Mutating a minibinder against Ignicoccus riboflavin kinase

The target is riboflavin kinase from Ignicoccus: MLAALYYVLKGDPYKALKEDLESLKKAKLLTEDLRITEKGMELIQQLISKPISLKGKVVSGDGEGRYYLSLEGYRRQVREKLGFDPFPGTLNVLLDPTSTEKKSTLMFKRPIILKGFTENGKRYGEVLAFPARVSGVEAALVIPLKTHHPPEIIELISPVELRKALKLKDGDEVEVLVY

The starting binder is: DLDDEEIEEKLDALEALLYAAKMQIVISGDKQAEKLFNKYAKEYYMLKYGIDEEEYDNLSEEELEEFEDYLEDRMDDGEELEEKLEELVEKYAQ

Structure prediction before any mutation:
């Protein structure tokens, strides 16, 4: 479905799967001649502009976030593109099922791209970033293209140590607002 | 039967499909997106290197890993999708 919308928006709908195009037509998001309907445009505009509220519980990570945030290649891009110097660590959140479903609409938002780079002889991959707030504290939701996390797990970076600033422990509920 | 220009056009299209599927995989874990990614990766490799399906199916895990790394370096179409969405919104919102 999302890939089909991508190709329709690029003006080349025939690169999309037929079954996805039929689903979009049935939902009245496309016309029979594969153009976006007024209803389709309203949906896309909402997905682009509306912040997404995600709810979940704090969980422990594997510690890899500290390593990746020690790399100057990522730290420089976070400073330049997100406007803060990140605390070396991530907050991991296990989303509830409704929030996991809502997270899929991030496909229509404009991510901030942290480009891949080579550092110390190793290649590091692209990371998608979305400005966020965790209980009002400045943050960003980050999704590496090489992620091994299931979709219900999100990672947040921030200029501060979120656990300490918000006095969070594993199992505590949090709200994440993603822009 | 395809000339070099036609091959390059198909490769460009497959690259965009691969990126869209990859974003949906990492954002949502959609099983259909994983299936589409694997399908388009196979088509891309076969077209790029001029091999048939049997030859592709006999690739080693190491060869497939090298190919995945190659594709990751090629994929940057997410910004194009968002630029296109913004253009459409501005055009119709006046």
């Amino acid at each position: 479905m999302l890939a089909a919308l991508y190709y329709v928006l690029k003006g080349d709908p025939y690169k999309a799967l037929k079954e996805d195009l039929e689903s979009l037509k049935k939902a009245k998001l496309l016309t029979e001649d594969l153009r976006i309907t007024e209803k389709g445009m309203e949906l896309i505009q909402q997905l682009i502009s509306k912040p997404i509220s995600l709810k979940g519980k704090v969980v422990s990570g594997d510690g890899e976030g500290r390593y990746y945030l020690s790399l100057e290649g990522y730290r420089r891009q976070v400073r330049e593109k997100l406007g803060f110097d990140p605390f070396p660590g991530t907050l991991n959140v296990l989303l509830d099922p409704t929030s996991t479903e809502k997270k899929s609409t991030l496909m229509f938002k404009r991510p901030i791209i942290l480009k891949g780079f080579t550092e110390n002889g190793k290649r590091y991959g692209e990371v998608l970033a979305f400005p966020a707030r965790v209980s009002g504290v400045e943050a960003a939701l980050v999704i590496p293209l090489k992620t091994h996390h299931p979709p219900e797990i999100i990672e947040l970076i921030s200029p501060v140590e979120l656990r300490k600033a918000l006095k969070l422990k594993d199992g505590d509920e949090v709200e994440v607002l993603v822009y | 039967d395809l000339d070099d220009e036609e091959i390059e056009e198909k490769l460009d299209a497959l690259e965009a499909l691969l990126y869209a599927a990859k974003m949906q995989i990492v954002i949502s874990g959609d099983k259909q997106a994983e299936k589409l990614f694997n399908k388009y990766a196979k088509e891309y490799y076969m077209l790029k290197y001029g091999i048939d399906e049997e030859e592709y199916d006999n690739l080693s895990e190491e060869e497939l890993e090298e190919f995945e790394d190659y594709l990751e370096d090629r994929m940057d179409d997410g910004e194009e999708l968002e630029e296109k969405l913004e253009e459409l919104v501005e055009k119709y919102a006046q």

None of these binders has been made or tested, and every structure and binding effect is a prediction.

Which binds more strongly, the starting design or its Ala16Glu and Asp73Ala variant?

Prediction: The starting design appears stronger and remains the current lead. Binder Ala16, in helix 1, grazes target Tyr6, while Asp73, in helix 4, forms a salt bridge with target Arg123. The variant cannot be placed reliably on the target. Alanine cannot keep that bridge, and glutamate may fit poorly beside the ring, so either mutation could be responsible.

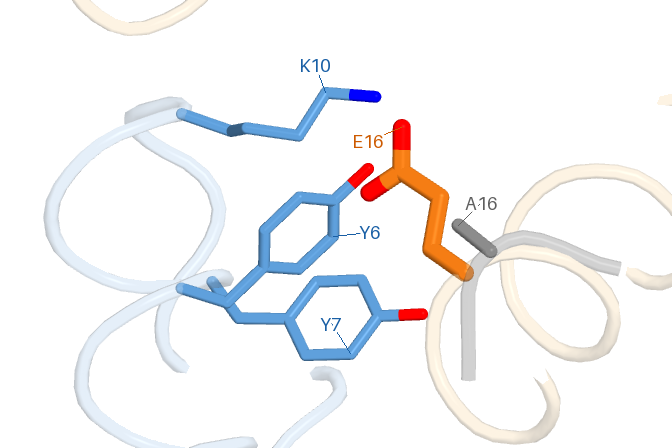
Ala16Glu is overlaid on the earlier pose near target Tyr6, Tyr7 and Lys10, with the old side chain gray, the new one orange and target residues blue. Dashes in these pictures mark polar contacts in a single prediction; only those that persist from model to model count as bonds in the text.

Do Val26Tyr and Ser28Pro damage the interface?

Prediction: Yes, binding likely suffers badly, and no dependable pose emerges. In binder helix 1, Val26 nestles against target Ile143, Leu145 and Thr147, and Ser28 rests on target Ser104. Tyrosine may be too large for valine's place, and proline, lacking a backbone NH, may distort the helix.

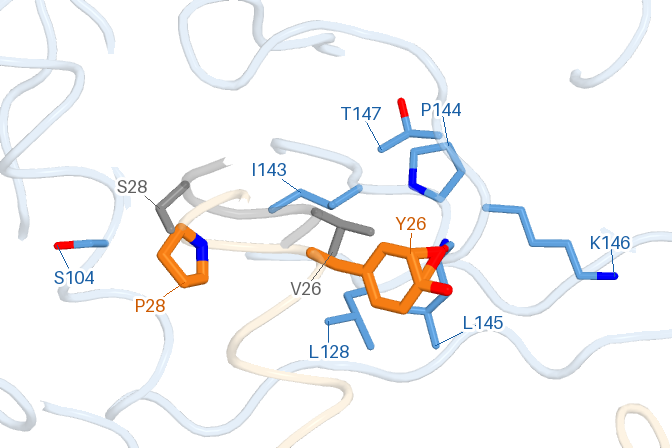
Val26Tyr and Ser28Pro are shown with target Ser104, Ile143, Leu145 and Thr147.

Would you expect Asp77Val and Leu88Val to destabilise the complex?

Prediction: Yes, it is likely destabilised, and its arrangement becomes uncertain. Binder Asp77, in a loop, has no lasting target contact, and Leu88, in helix 5, only brushes target Leu9. These contacts explain little. Valine favors helices less than leucine does, so the cost may lie in the binder's own fold.

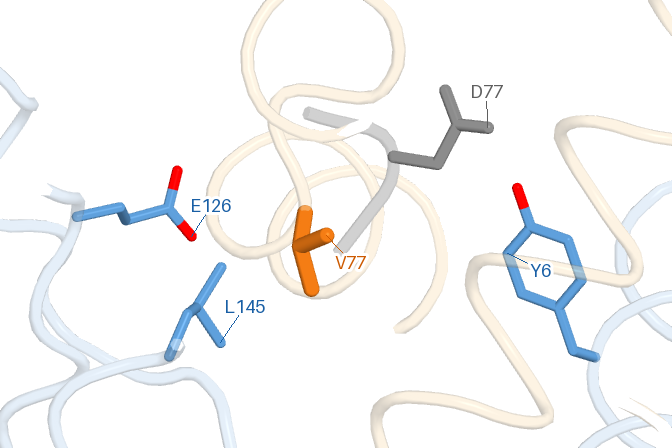
Asp77Val is overlaid on the earlier pose near target Tyr6, Glu126 and Leu145.

Are Tyr19Phe and Met23Arg likely to harm binding?

Prediction: Yes, they are likely harmful, leaving no clear binding position. In binder helix 1, Tyr19 hydrogen-bonds to target Glu126, and Met23 lies against target Met107. Phenylalanine lacks the hydroxyl for that bond, while arginine brings charge to a greasy contact. Either could account for the loss.

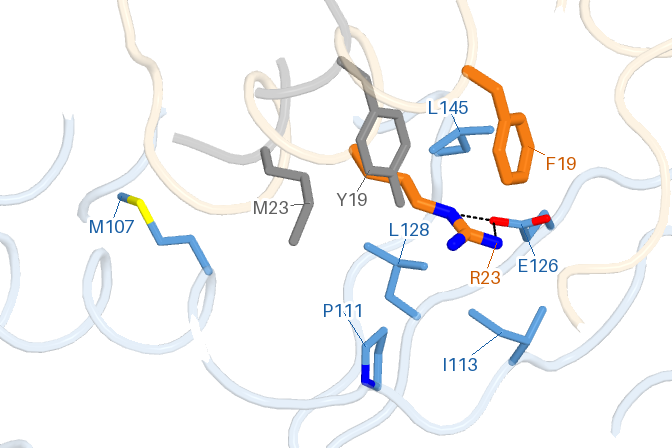
Tyr19Phe and Met23Arg are shown with target Met107, Glu126, Leu128 and Leu145.

Do Leu81Ile and Lys84Met raise binding?

Prediction: They don't; they likely lower it, and the variant finds no convincing pose. Both positions are in binder helix 5, and neither original residue consistently touches the target, so the contacts offer no explanation. The starting design is still the current lead.

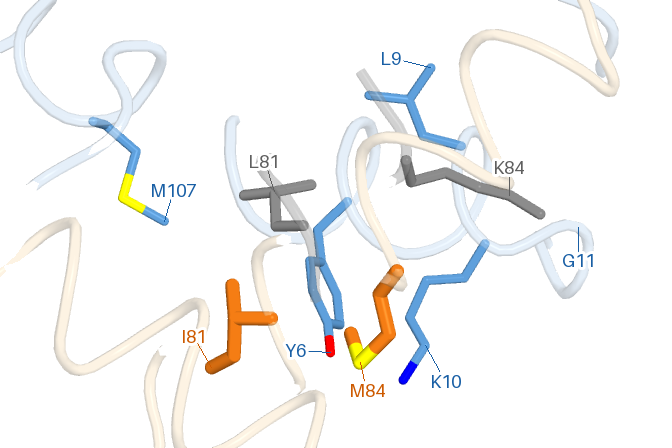
Leu81Ile and Lys84Met are overlaid on the earlier pose near target Tyr6, Leu9, Lys10 and Met107.

How does a variant with Gln24Met and Ala93Tyr rank against the current lead?

Prediction: The variant appears stronger and becomes the current lead. In binder helix 1, Gln24 touches target Leu2, whereas Met24 settles against target Tyr6, Tyr7 and Met107. A flexible, nonpolar side chain plausibly suits that aromatic and greasy patch. In helix 5, Ala93 has no regular partner, but Tyr93 leans on target Arg35 and makes a backbone hydrogen bond with it. The pose also shifts, and binder Glu79 leaves target Ile113, so neither mutation can claim the gain alone.

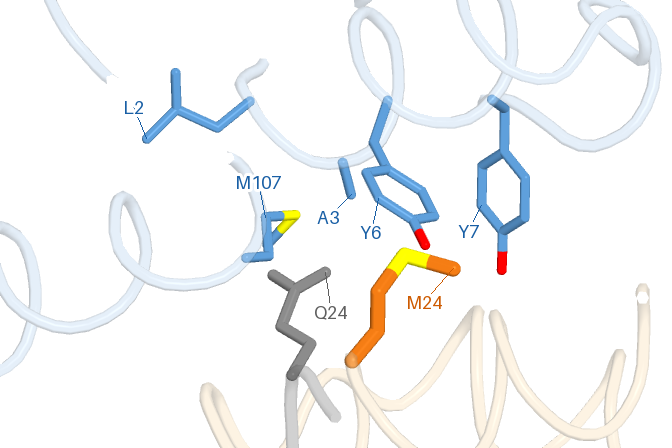
Gln24Met is shown with target Leu2, Tyr6, Tyr7 and Met107.

Can you tell whether Lys10Trp and Tyr40Phe damage the interface?

Prediction: Yes, binding likely suffers, and the pair is set aside. Binder position 10, in helix 1, has no persistent target contact as lysine or tryptophan. In helix 2, Tyr40 hydrogen-bonds to target Asp12 and rests against target Lys15, while Phe40 merely skims target Tyr7. Binder Glu79 regains target Ile113. The loss could come from the changed contacts at position 40 or from an indirect effect of tryptophan.

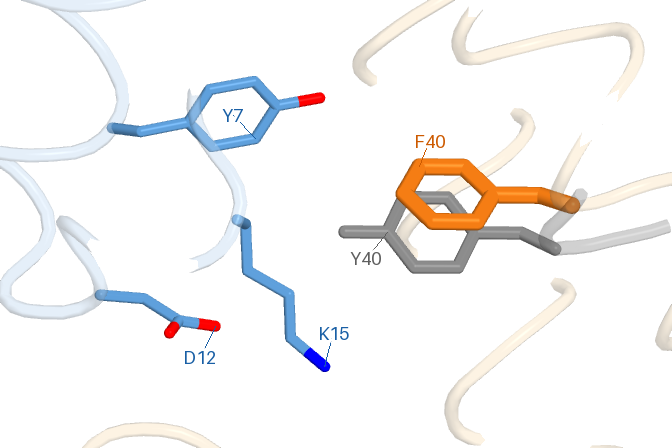
Tyr40Phe is shown with target Tyr7, Asp12 and Lys15.

Should Asp30Arg and Leu36Ile destabilise the complex?

Prediction: No, stability likely stays about the same, and the current lead stands. Binder Asp30, in a loop, hardly reaches target Ala3, but Arg30 forms a salt bridge with target Glu101. In helix 2, Leu36 packs against target Tyr7 and Lys15, whereas Ile36 only grazes target Val8. Binder Glu79 also picks up target Lys81 and Ile113. The gains may offset the lost packing.

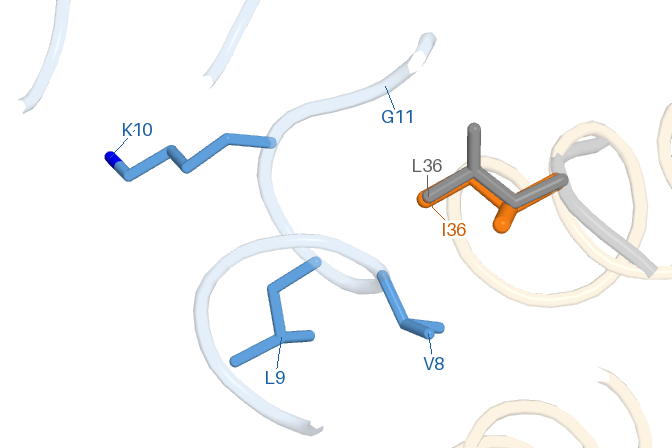
Leu36Ile is shown with target Val8, Leu9, Lys10 and Gly11, the old binder overlaid on the new pose.

Are Tyr19Gln and Leu36Met likely to be harmful?

Prediction: Yes, likely very harmful, with no trustworthy pose. Binder Tyr19 both hydrogen-bonds to target Glu126 and lies against target Leu145. Glutamine can donate a hydrogen bond but lacks the ring's reach and flat surface. Methionine may also disturb the packing of binder position 36 against target Tyr7 and Lys15.

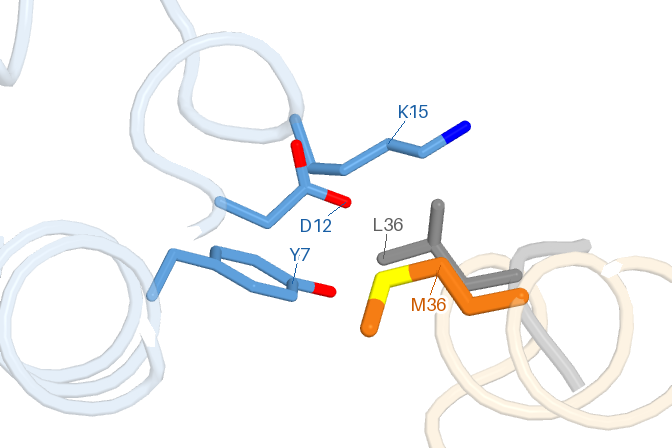
Leu36Met is shown with target Tyr7, Asp12 and Lys15.

Do Ile27Pro and Tyr40His strengthen binding?

Prediction: They don't; binding is expected to fall sharply, and the binder has no settled position. Binder Ile27, in helix 1, fits among target Ser104, Leu106, Met107 and Leu128 and makes a backbone hydrogen bond with target Lys103. Proline could upset both that packing and the backbone shape. The smaller, more polar histidine may also miss Tyr40's contacts with target Asp12 and Lys15.

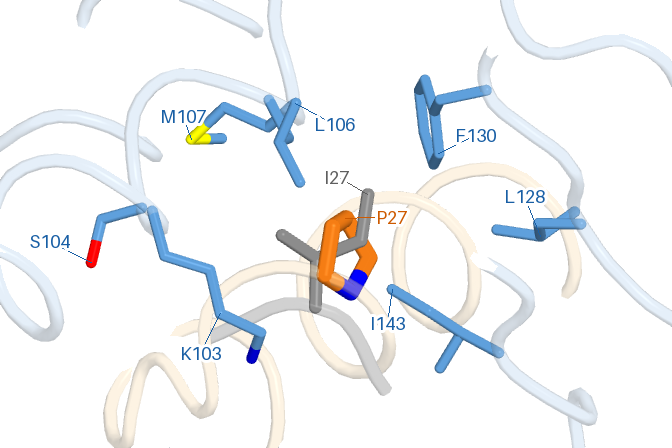
Ile27Pro is shown with target Lys103, Ser104, Leu106, Met107 and Leu128.

Which binds more strongly, the current lead or its Tyr19Lys and Ile27Leu variant?

Prediction: The current lead, by a wide margin; the variant cannot be positioned with any certainty. Lysine at binder position 19 could in principle pair with target Glu126, but it offers target Leu145 no ring. Leucine is as greasy as Ile27 but branches differently, and may fit less well against target Leu106, Met107 and Leu128. All three Tyr19 replacements accompany predicted losses, suggesting that ring and hydroxyl both matter, though none is tried alone.

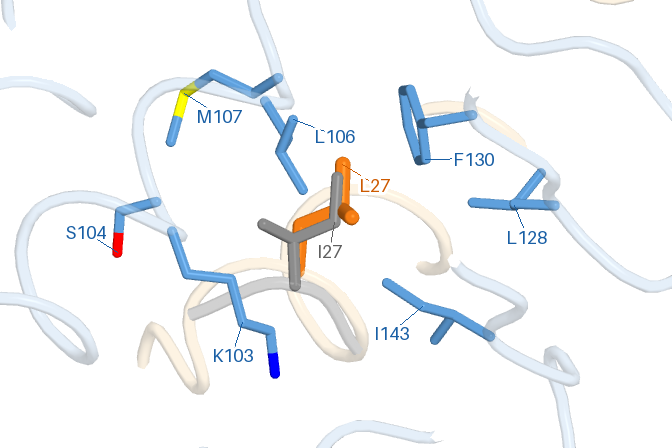
Ile27Leu is shown with target Lys103, Ser104, Leu106, Met107 and Leu128.

Do Tyr40Phe and Glu86Asp damage the interface?

Prediction: No, they likely benefit binding, and both enter the current lead. Binder Phe40 gives up the hydrogen bond to target Asp12 but now packs against target Tyr7 and Lys15. In helix 5, Glu86 scarcely meets target Arg110, whereas Asp86 forms salt bridges with target Lys10 and Arg110, perhaps because the shorter side chain places its charge better. Binder Met23 gains target Leu128, and Glu79 gains target Lys81 and Ile113, while Glu72 loses target Lys146. Tyr40Phe also appears in a losing pair, so its value may depend on its partner.

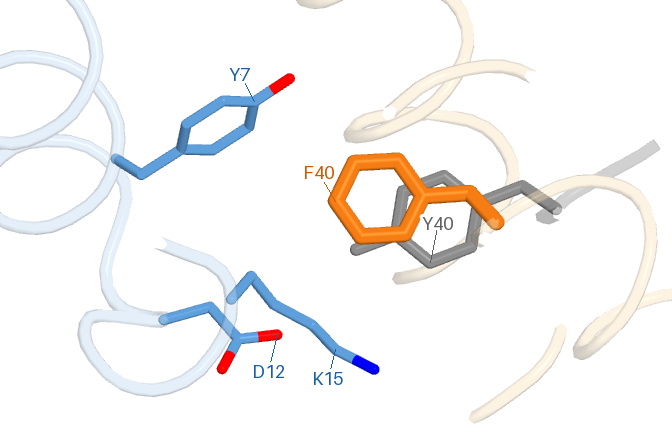
Tyr40Phe is shown beside target Tyr7, Asp12 and Lys15.

Would you expect Met23Leu and Val89Ala to destabilise the complex?

Prediction: No, stability is likely about unchanged, and the pair is not kept. Binder Leu23 touches target Leu128 just as Met23 does, suggesting that either nonpolar residue serves. In helix 5, Val89 rests on target Lys10, while Ala89 just brushes target Leu9. Binder Glu72 recovers its salt bridge with target Lys146, but binder Leu17 loses target Tyr7, and Glu79 loses its bridge to target Lys115.

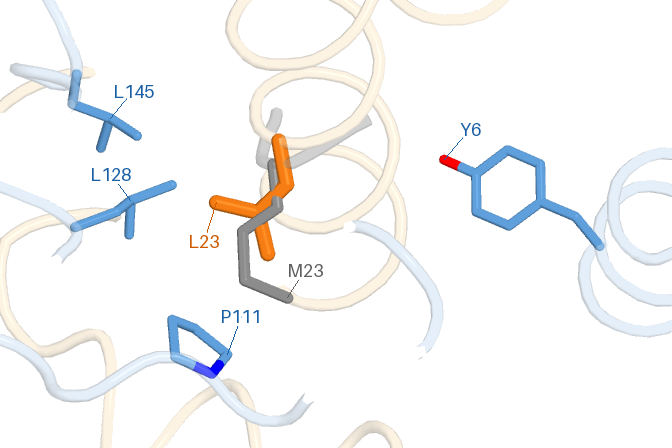
Met23Leu is shown with target Tyr6, Pro111, Leu128 and Leu145.

Are Glu82Met and Val89Ala likely to harm binding?

Prediction: No, they are likely beneficial, and both are carried forward. In binder helix 5, Glu82 packs against target Arg110 and forms a salt bridge with it; Met82 keeps only the packing. Ala89 loses valine's contact with target Lys10, and binder Tyr19 stops packing against target Glu126. These losses do not explain a gain. Methionine may suit the nonpolar stem of the arginine, and the previous round's flat result with Val89Ala hints at a role for Met82 without isolating it.

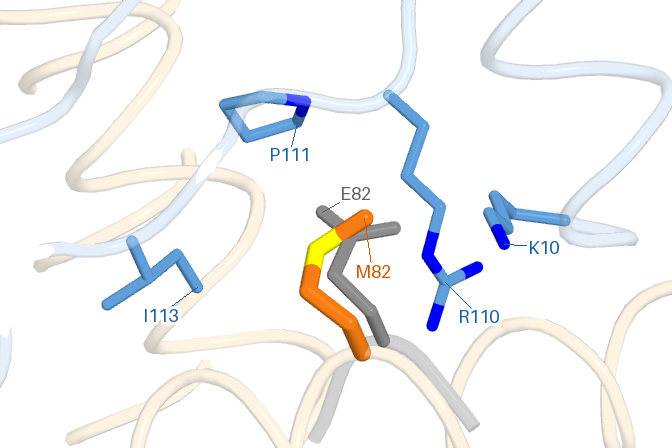
Glu82Met is shown with target Lys10, Arg110, Pro111 and Ile113.

Do Lys39Ala and Gly78Val raise binding?

Prediction: They don't; they likely lower it greatly, and no reliable pose remains. Binder Lys39, in helix 2, lies against target Lys15, so alanine would remove some packing but also a repulsion between like charges. Gly78, in helix 5, makes a backbone hydrogen bond with target Glu126. Valine may crowd that close approach, making it the likelier cause, though the mutations are not separated.

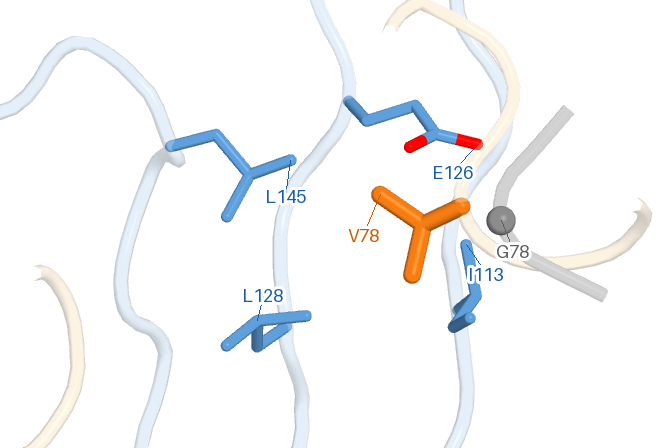
Gly78Val is overlaid on the earlier pose near target Ile113, Glu126, Leu128 and Leu145.

How does a variant with Gln32Ser and Asp69Glu rank against the current lead?

Prediction: The variant appears stronger and takes over as the current lead. In binder helix 2, Gln32 only glances off target Tyr7, while Ser32 hydrogen-bonds to target Asp20. Position 69, in helix 4, has no regular target contact either way. Binder Leu17 gains a backbone hydrogen bond with target Tyr7 and packing against target Lys15, and binder Ala20 meets target Tyr6. The small serine may let the helices sit closer, although Glu69 could contribute indirectly.

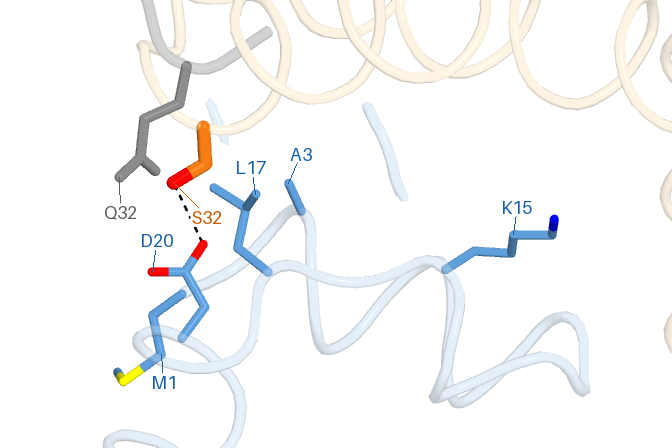
Gln32Ser is shown with target Ala3, Lys15, Leu17 and Asp20.

Can you tell whether Lys35Arg and Leu36Thr damage the interface?

Prediction: No, binding likely holds about level, and the current lead is retained. In binder helix 2, Lys35 rests against target Leu17, which Arg35 hardly reaches. Leu36 covers target Tyr7, Ala16 and Leu17, but the smaller Thr36 keeps only Tyr7. Binder Leu17 also loses its hydrogen bond to target Tyr7, and binder Ala20 its packing there. The contacts do not show why these losses cost so little.

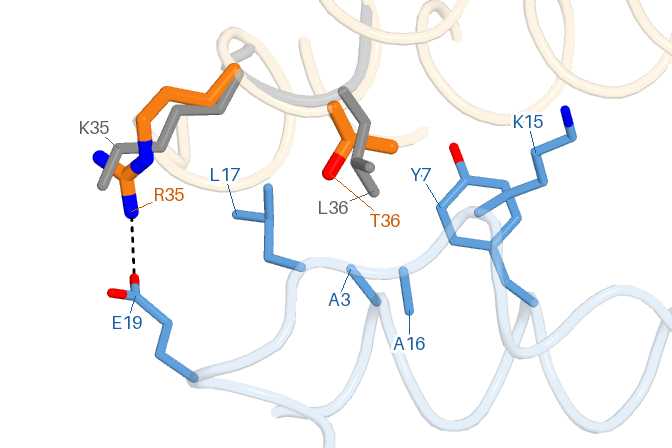
Lys35Arg and Leu36Thr are shown with target Tyr7, Lys15, Ala16 and Leu17.

The best design overall carries Gln24Met, Gln32Ser, Tyr40Phe, Asp69Glu, Glu82Met, Glu86Asp, Val89Ala and Ala93Tyr. It is predicted to bind far better than the start, with a well-defined interface.

Its sequence is: DLDDEEIEEKLDALEALLYAAKMMIVISGDKSAEKLFNKFAKEYYMLKYGIDEEEYDNLSEEELEEFEEYLEDRMDDGEELMEKLDELAEKYYQ

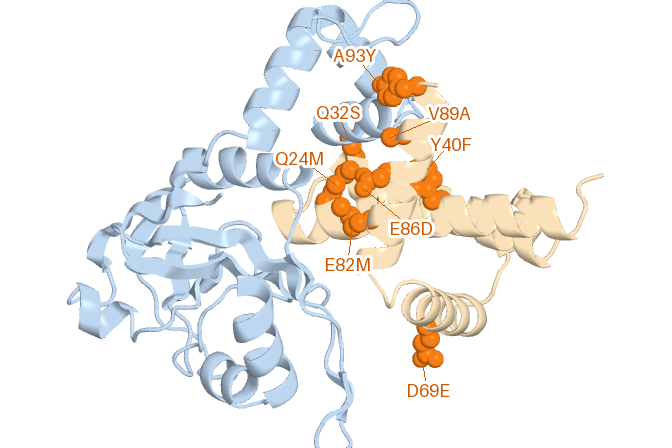
The final complex is shown with the target pale blue, the binder pale orange and side chains that differ from the start as orange spheres.

So what does this target want? With every mutation tried in a pair, the lessons are inferences. In binder helix 1, the predictions favor a nonpolar face: methionine or leucine at 23 against target Leu128, Met24 against target Tyr6, Tyr7 and Met107, Val26 against target Ile143 and Leu145, and Ile27 against target Leu106, Met107 and Leu128. Beside these, Tyr19 offers a hydroxyl to target Glu126 and a ring to target Leu145.

In helix 2, they favor a small hydrogen-bond donor, Ser32, facing target Asp20, and an aromatic residue at 40 against target Tyr7 and Lys15; position 36 seems more forgiving. In helix 5, they favor Gly78 beside target Glu126, Met82 along target Arg110, and acidic Asp86 between target Lys10 and Arg110. In the final model, binder Ala89 meets target Lys10, and Tyr93 lies by target Val8 and Gly11 rather than Arg35.

The predictions argue against replacing binder Tyr19 or Ile27, putting proline at 27 or 28, adding bulk at 26 or 78, and placing a charge at 23.